A minibinder against a UPF0374 protein

The target is a UPF0374 protein from the Paenibacillaceae, possibly a single domain of it. Its binding site combines an exposed strand edge with a neighbouring surface rich in aromatic side chains.

Target sequence: MNKPVTIQAYKFGGRLHYEWQAEIVQQTEQYVMVLCQANRTFIHHTKGTTFTIPYPSLEVFYFDQWYTAAISFQAEERLMYYCNIAMPVKLQNDVLSFVDLDLDYLKEPDEDWKVVDREEFERHQQQYSYPAELVEQAEQGLQTLQQVVASGQFPFDGSINYALLKQSLQGTAIADFK

Starting binder, 66 residues: MLNVFELIRAALELPDPGDRLIIRRRYAGGIIAIVMERQEDEDDGHPEIRIYLRPARDDDPDDEVR

This is the structural model for those sequences.
Amino acid sequence: MNKPVTIQAYKFGGRLHYEWQAEIVQQTEQYVMVLCQANRTFIHHTKGTTFTIPYPSLEVFYFDQWYTAAISFQAEERLMYYCNIAMPVKLQNDVLSFVDLDLDYLKEPDEDWKVVDREEFERHQQQYSYPAELVEQAEQGLQTLQQVVASGQFPFDGSINYALLKQSLQGTAIADFK
Amino acid sequence: MLNVFELIRAALELPDPGDRLIIRRRYAGGIIAIVMERQEDEDDGHPEIRIYLRPARDDDPDDEVR
Repeated sequence: MNKPVTIQAYKFGGRLHYEWQAEIVQQTEQYVMVLCQANRTFIHHTKGTTFTIPYPSLEVFYFDQWYTAAISFQAEERLMYYCNIAMPVKLQNDVLSFVDLDLDYLKEPDEDWKVVDREEFERHQQQYSYPAELVEQAEQGLQTLQQVVASGQFPFDGSINYALLKQSLQGTAIADFK
Repeated sequence: MLNVFELIRAALELPDPGDRLIIRRRYAGGIIAIVMERQEDEDDGHPEIRIYLRPARDDDPDDEVR
């Protein structure tokens, strides 16, 4: 049932920055959706440090869009959305890889959606000589993402919820508080 | 609650094996301790930080860095 996959996030220029483990739960011609289990290993390659991450997420990677979507299940069954602006994903040999482009669009519980790290994006344009076409695609990716969110399209349409993921979870802190 | 990157950023402030940071947060029906614990170094060369959730305990320290 579960198809293991490794997720690799690169910085522009080919440097492997993050790595974590997941399972493919759905794949279409447009995207692949993965389940990231609680207590998964997360590797911060830049710092040379490995972490264990305590709560699960469902994550959607697109073959033709310039953003990702990660939906984390937070305290009180509220969702946190974290979307990276990134080049379209590649899936080869059970590795999903993408190039992160700094900009993020996110929603924390009880807060509005916000764009973060725009200053970093602007610095990296100079430091890493982002081609103009790359910058244009990243900005268009952000605009498209904002429109998808505003119009309530998948995965922002409520179809991903705590009950769906809870069936796959084991031994979370949520379960311990009953 | 902290997103993954906020957790990682906080955990990277644990320089020595055995160091621990406990962050307390309200959660449905109680208070959670988010525990970040720098593991003992082994011969494999890479630091490991375990982040886990448990119910808060009365003897948990207030937020403590380093």

The binder lays its third strand along the target's Thr50 and Thr52, while its helix and N-terminal loop rest on the adjoining surface. All structures and binding changes here are computed predictions, not measurements. Each mutant is made from, and compared with, the best design so far, called the incumbent.

The first mutant is I8W+I51Y. In the binder's helix, Ile8 lies against target Phe42 and Phe51; in its third strand, Ile51 pairs with the backbone of target Thr52 and touches Pro54. The mutant is expected to be a much weaker binder, and it has no reliable placement on the target. Either large ring could crowd a close fit, but their effects cannot be separated.

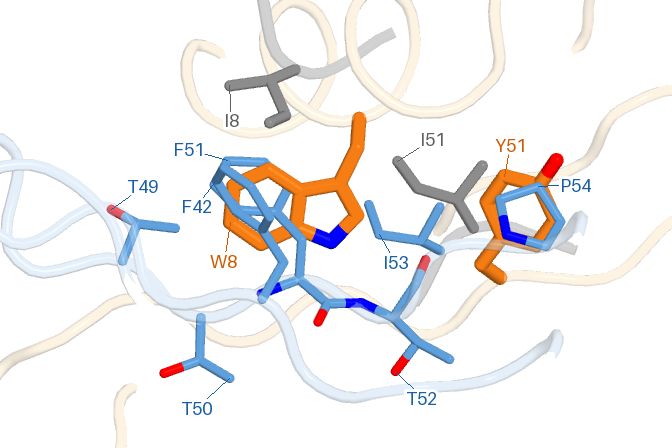
I8W+I51Y laid onto the earlier pose near target Phe42, Phe51 and Pro54, with old side chains gray, new ones orange and target residues blue. In every panel, a dashed line is a polar contact in that particular model; some don't hold up in repeat predictions, and the text doesn't count them.

M1Y+L53F changes the binder's first residue, which touches target Gln74, and Leu53 of the third strand, which rests on target Pro54. A weaker binder is expected. Phe53 keeps Pro54 and adds the target's Tyr55 and Gln74, whereas Tyr1 leaves Gln74 and only grazes Glu108. The ring at position 53 may displace the N-terminus, although neither substitution is tested alone.

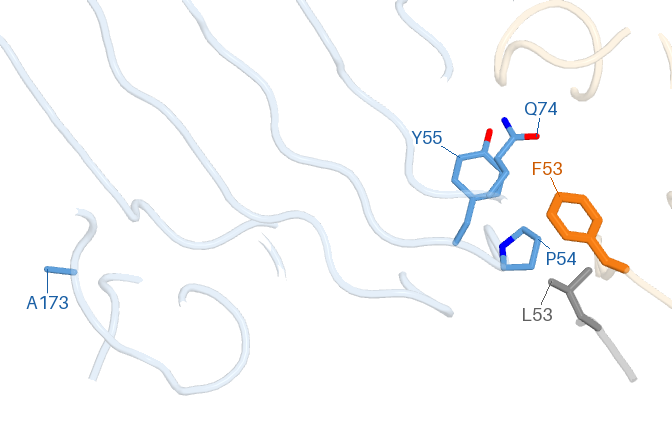
L53F beside target Pro54, Tyr55 and Gln74.

N3Q lengthens a side chain in the binder's N-terminal loop, where Asn3 nestles against target Met80 and Tyr82. This mutant is expected to bind much more weakly, and its position on the target becomes uncertain. Glutamine offers the same amide one methylene farther out, so the site probably selects for length as well as chemistry.

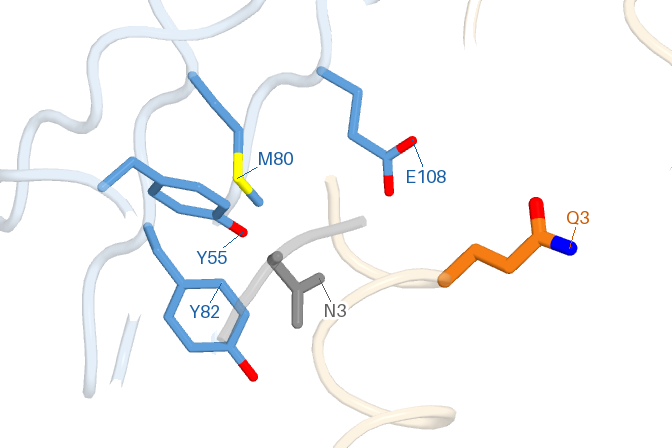
N3Q laid onto the earlier pose among target Met80, Tyr82 and Glu108.

A11G removes the helix methyl group that rests on target Phe51. The result is expected to be a stronger binder and becomes the incumbent. Gly11 hardly reaches Phe51, but elsewhere the binder's Asn3 gains a hydrogen bond to target Glu108. Glycine usually costs a helix some stability; here the lost bulk may let the helix settle differently against the target.

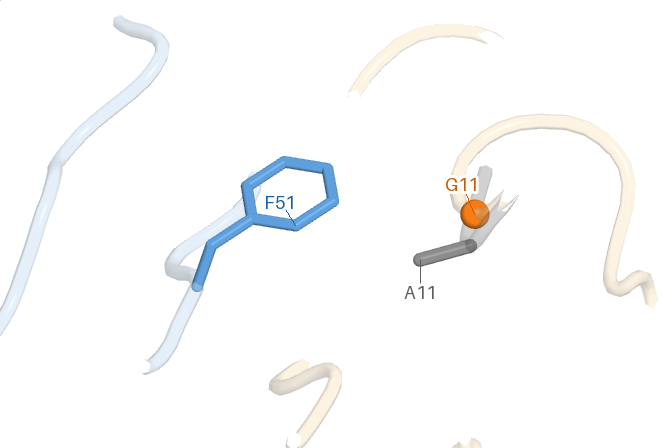
A11G next to target Phe51.

In F5K, lysine replaces a helix ring that sits against target Tyr18 and Tyr82. The expectation is a much weaker binder. Lys5 keeps Tyr82 and forms salt bridges with target Asp104 and Asp117, while the binder's Arg9 pairs with Asp117 and Glu120 and its Tyr27 meets Gln74. However, the Tyr18 contact disappears, as do the Asn3 hydrogen bond and the contacts of binder Ile8 and Ile49 with target Ile53 and Thr49, respectively. Charged groups pay to shed their water, and the new ion pairs apparently cannot make up for the lost packing.

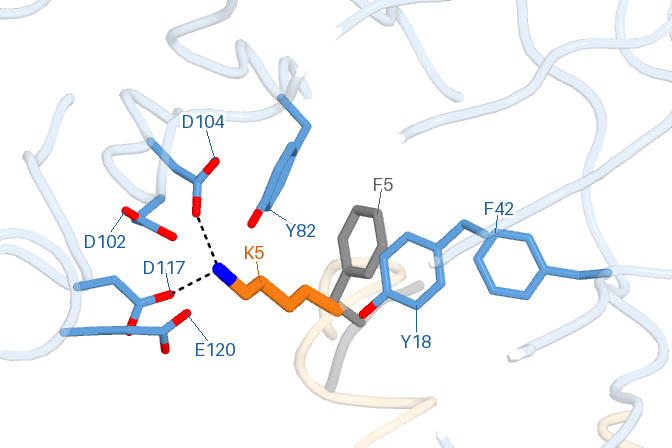
F5K with target Tyr18, Tyr82, Asp104 and Asp117.

I8R+P47L alters both helix and third strand. In the incumbent, Ile8 touches target Phe42, Phe51 and Ile53, and Pro47 makes a backbone hydrogen bond with target Thr50. The pair is expected to give a much weaker binder, with no dependable docking. A charge among three nonpolar side chains is a plausible cause, though losing the rigid proline may also matter.

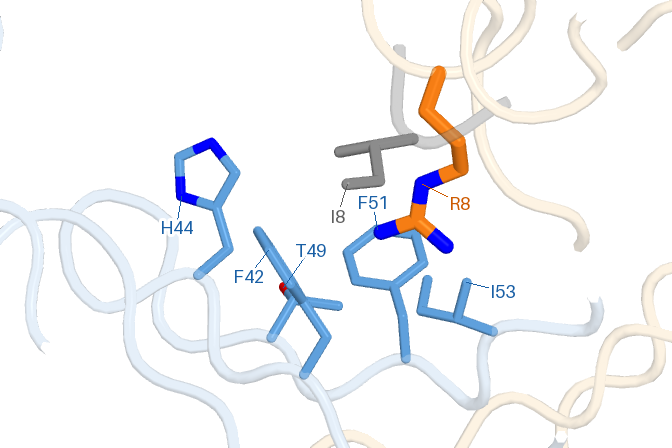
I8R laid onto the earlier pose near target Phe42, Phe51 and Ile53.

I8R+R50N puts the same arginine in that cluster and shortens the binder's Arg50, which only brushes target Thr52. This too is expected to be a much weaker binder and lacks a convincing pose. The shared substitution casts suspicion on Arg8 without isolating it. Together with the tryptophan mutant, it suggests that position 8 suits a compact nonpolar group.

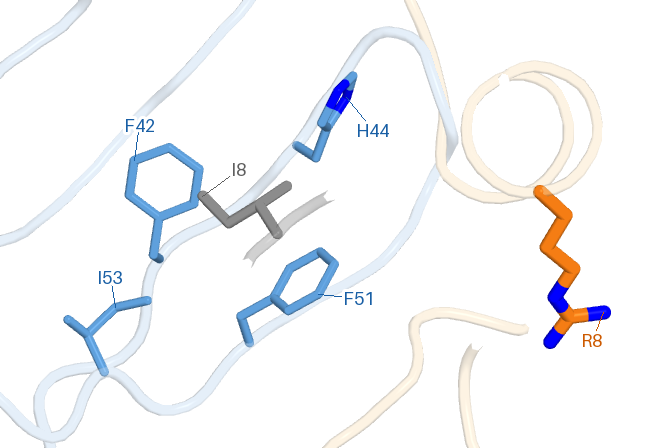
I8R laid onto the earlier pose with target Phe42, His44, Phe51 and Ile53.

R50K+I51V makes two conservative substitutions in the third strand, at the arginine that skims target Thr52 and the isoleucine that pairs with Thr52 and touches Pro54. Much weaker binding is expected, and no trustworthy complex emerges. Valine might cover Pro54 less well, but the charge is preserved and the pairing uses backbone atoms, so the contacts do not explain so large a loss.

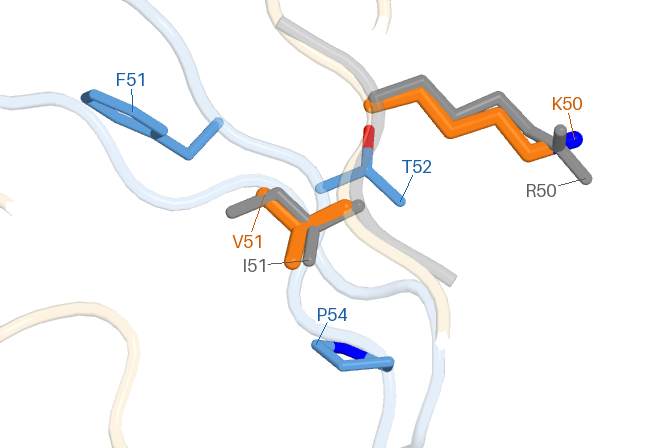
R50K+I51V beside target Phe51, Thr52 and Pro54.

M1I+Y27F acts where the binder's Met1 now touches target Tyr55 and Gln74, and where Tyr27, in the first strand, meets target Ala75 and Arg78. The mutant is expected to be a much weaker binder whose placement is unresolved. Branching at position 1 may fit less well than flexible methionine, or the tyrosine hydroxyl may suit the polar surroundings of Arg78.

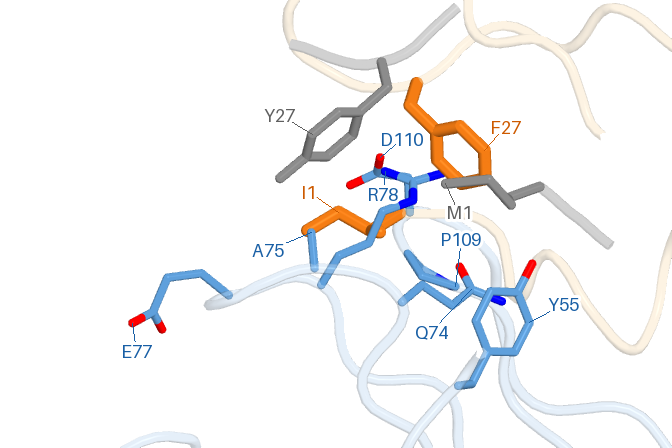
M1I+Y27F laid onto the earlier pose near target Tyr55, Gln74, Ala75 and Arg78.

L12E+P47T replaces the helix leucine lying on target Lys47, Thr49 and Phe51, along with the proline paired to target Thr50. Again a much weaker binder is expected, without a credible pose. Glutamate could in principle pair with Lys47, but it would make a poor cover for Phe51. The proline is also gone, so the cause remains open.

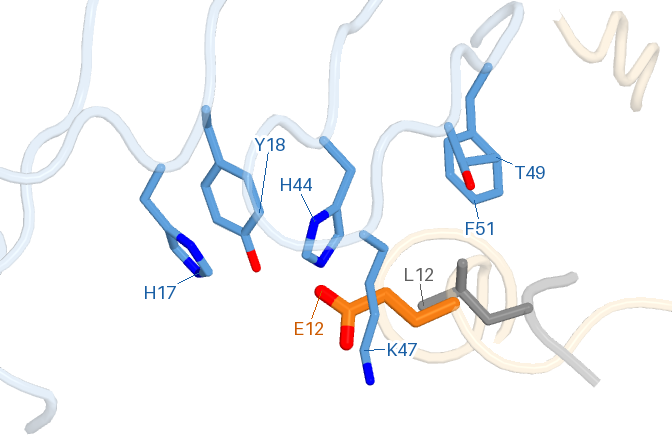
L12E laid onto the earlier pose near target Lys47, Thr49 and Phe51.

N3F+H46T changes two hydrogen-bonding residues. The binder's Asn3 bonds to target Glu108 while touching Met80 and Tyr82, and His46, in the third strand, rests on target Gly48 and bonds to its backbone. The combination is expected to be a much weaker binder and cannot be placed with confidence. Phenylalanine is larger than asparagine and cannot donate its hydrogen bond, which fits the size limit suggested by N3Q, although Thr46 may contribute.

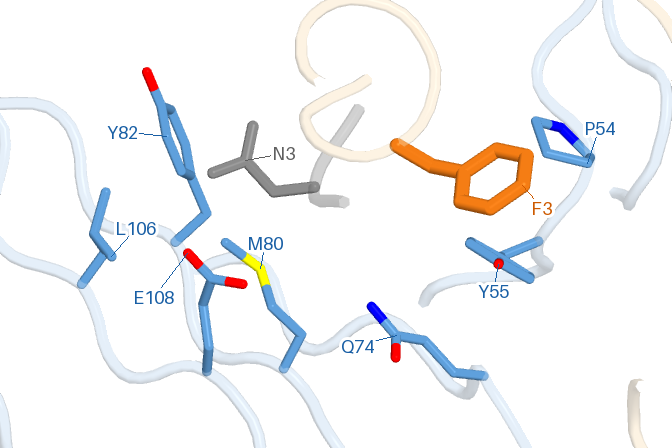
N3F among target Met80, Tyr82, Leu106 and Glu108.

H46R+R50L exchanges the histidine on target Gly48 for arginine, and the arginine at the fringe of target Thr52 for leucine. It is expected to bind far more weakly, with no well-defined pose. Arginine can donate hydrogen bonds, but its reach may be excessive here. Alternatively, Arg50 may matter more than its slight contact implies, since every mutant replacing it fares poorly.

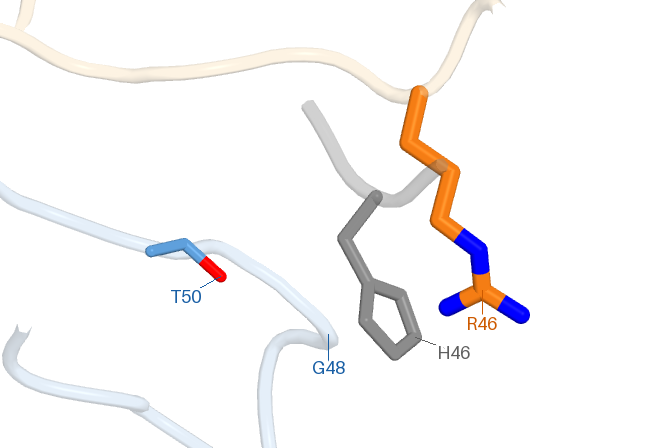
H46R laid onto the earlier pose beside target Gly48 and Thr50.

L7F+H46L enlarges the helix leucine that covers target Pro54 and Tyr55, and removes the imidazole next to target Gly48. The expected result is a much weaker binder with an uncertain orientation. Phe7 may crowd its site, and the Leu46 side chain cannot hydrogen-bond. Threonine, arginine and leucine at position 46 all accompany large predicted losses, which hints at a preference for histidine, though each comes with a second substitution.

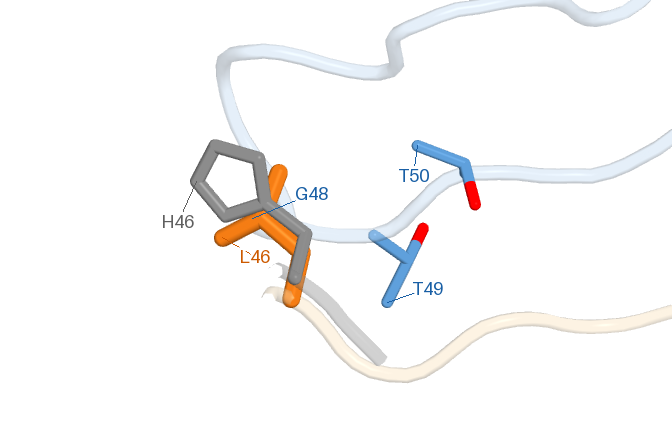
H46L beside target Gly48, Thr49 and Thr50.

D19A+E48I removes two acidic side chains from the binder. Asp19, in the first strand, has no lasting target contact, and Glu48, in the third, lightly touches target Thr50 and Thr52. This mutant is expected to be a stronger binder and becomes the incumbent, retaining A11G. Ala19 stays clear of the target and Ile48 only skims Thr50, but the binder's His46 gains a hydrogen bond to Thr50. Isoleucine favors strand geometry and may steady the pairing, or less negative charge may help. Neither substitution can be credited alone.

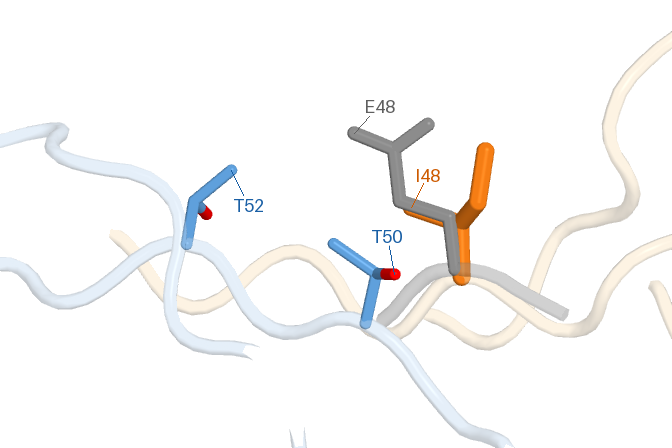
E48I opposite target Thr50 and Thr52.

A28L enlarges a binder loop residue that follows Tyr27 and makes no consistent target contact. A much weaker binder is expected, and the pose is no longer reliable. No lost contact explains this; leucine might disturb the loop or crowd the nearby target surface.

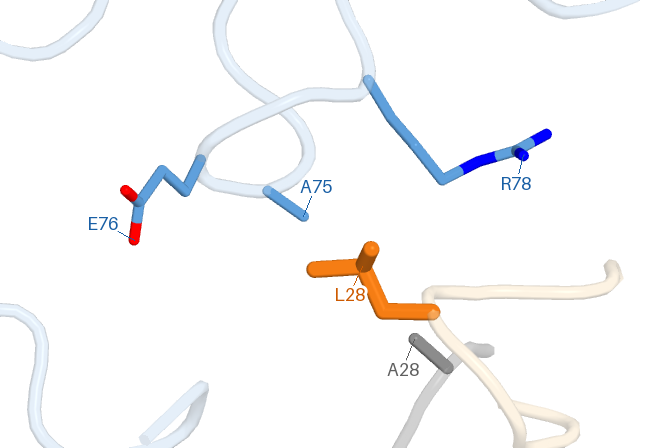
A28L near target Ala75, Glu76 and Arg78.

The best design overall is therefore A11G+D19A+E48I. It has a confidently predicted interface and is expected to be a much stronger binder than the starting design.

Final sequence: MLNVFELIRAGLELPDPGARLIIRRRYAGGIIAIVMERQEDEDDGHPIIRIYLRPARDDDPDDEVR

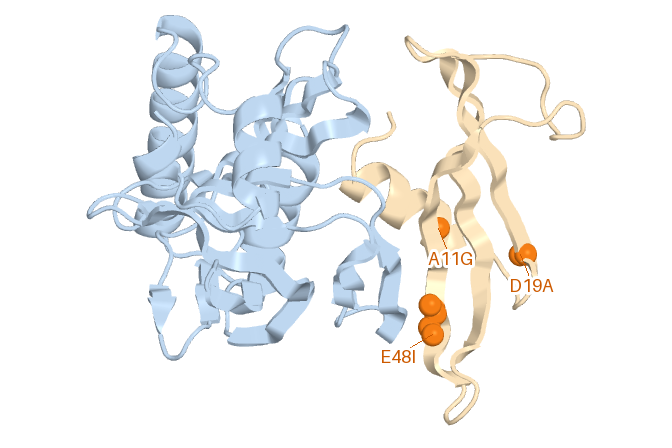
The final complex, with the target pale blue, the binder pale orange and the side chains that differ from the start as orange spheres.

Against this target, the predictions favor a paired strand beside a closely fitted nonpolar surface. Binder Pro47, Ile49 and Ile51 make backbone hydrogen bonds with target Thr50 and Thr52, with His46 adding a polar anchor at Thr50. The helix supplies an aromatic ring at position 5 for target Tyr18 and Tyr82, and aliphatic groups at 4, 7, 8 and 12 for the patch that includes Phe42, Phe51, Ile53, Pro54 and Tyr55. Leu53 and Tyr27 cover the margins, and a short amide at position 3 reaches target Glu108.

The predictions also favor glycine at 11 and, as a pair, nonpolar residues at 19 and 48. They disfavor a longer side chain at 3, leucine at 28 and lysine at 5, even with its new salt bridges. On the less certain evidence of double mutants, they argue against charges at 8 and 12, larger rings in place of the aliphatic contacts, and replacing His46, Pro47 or Arg50.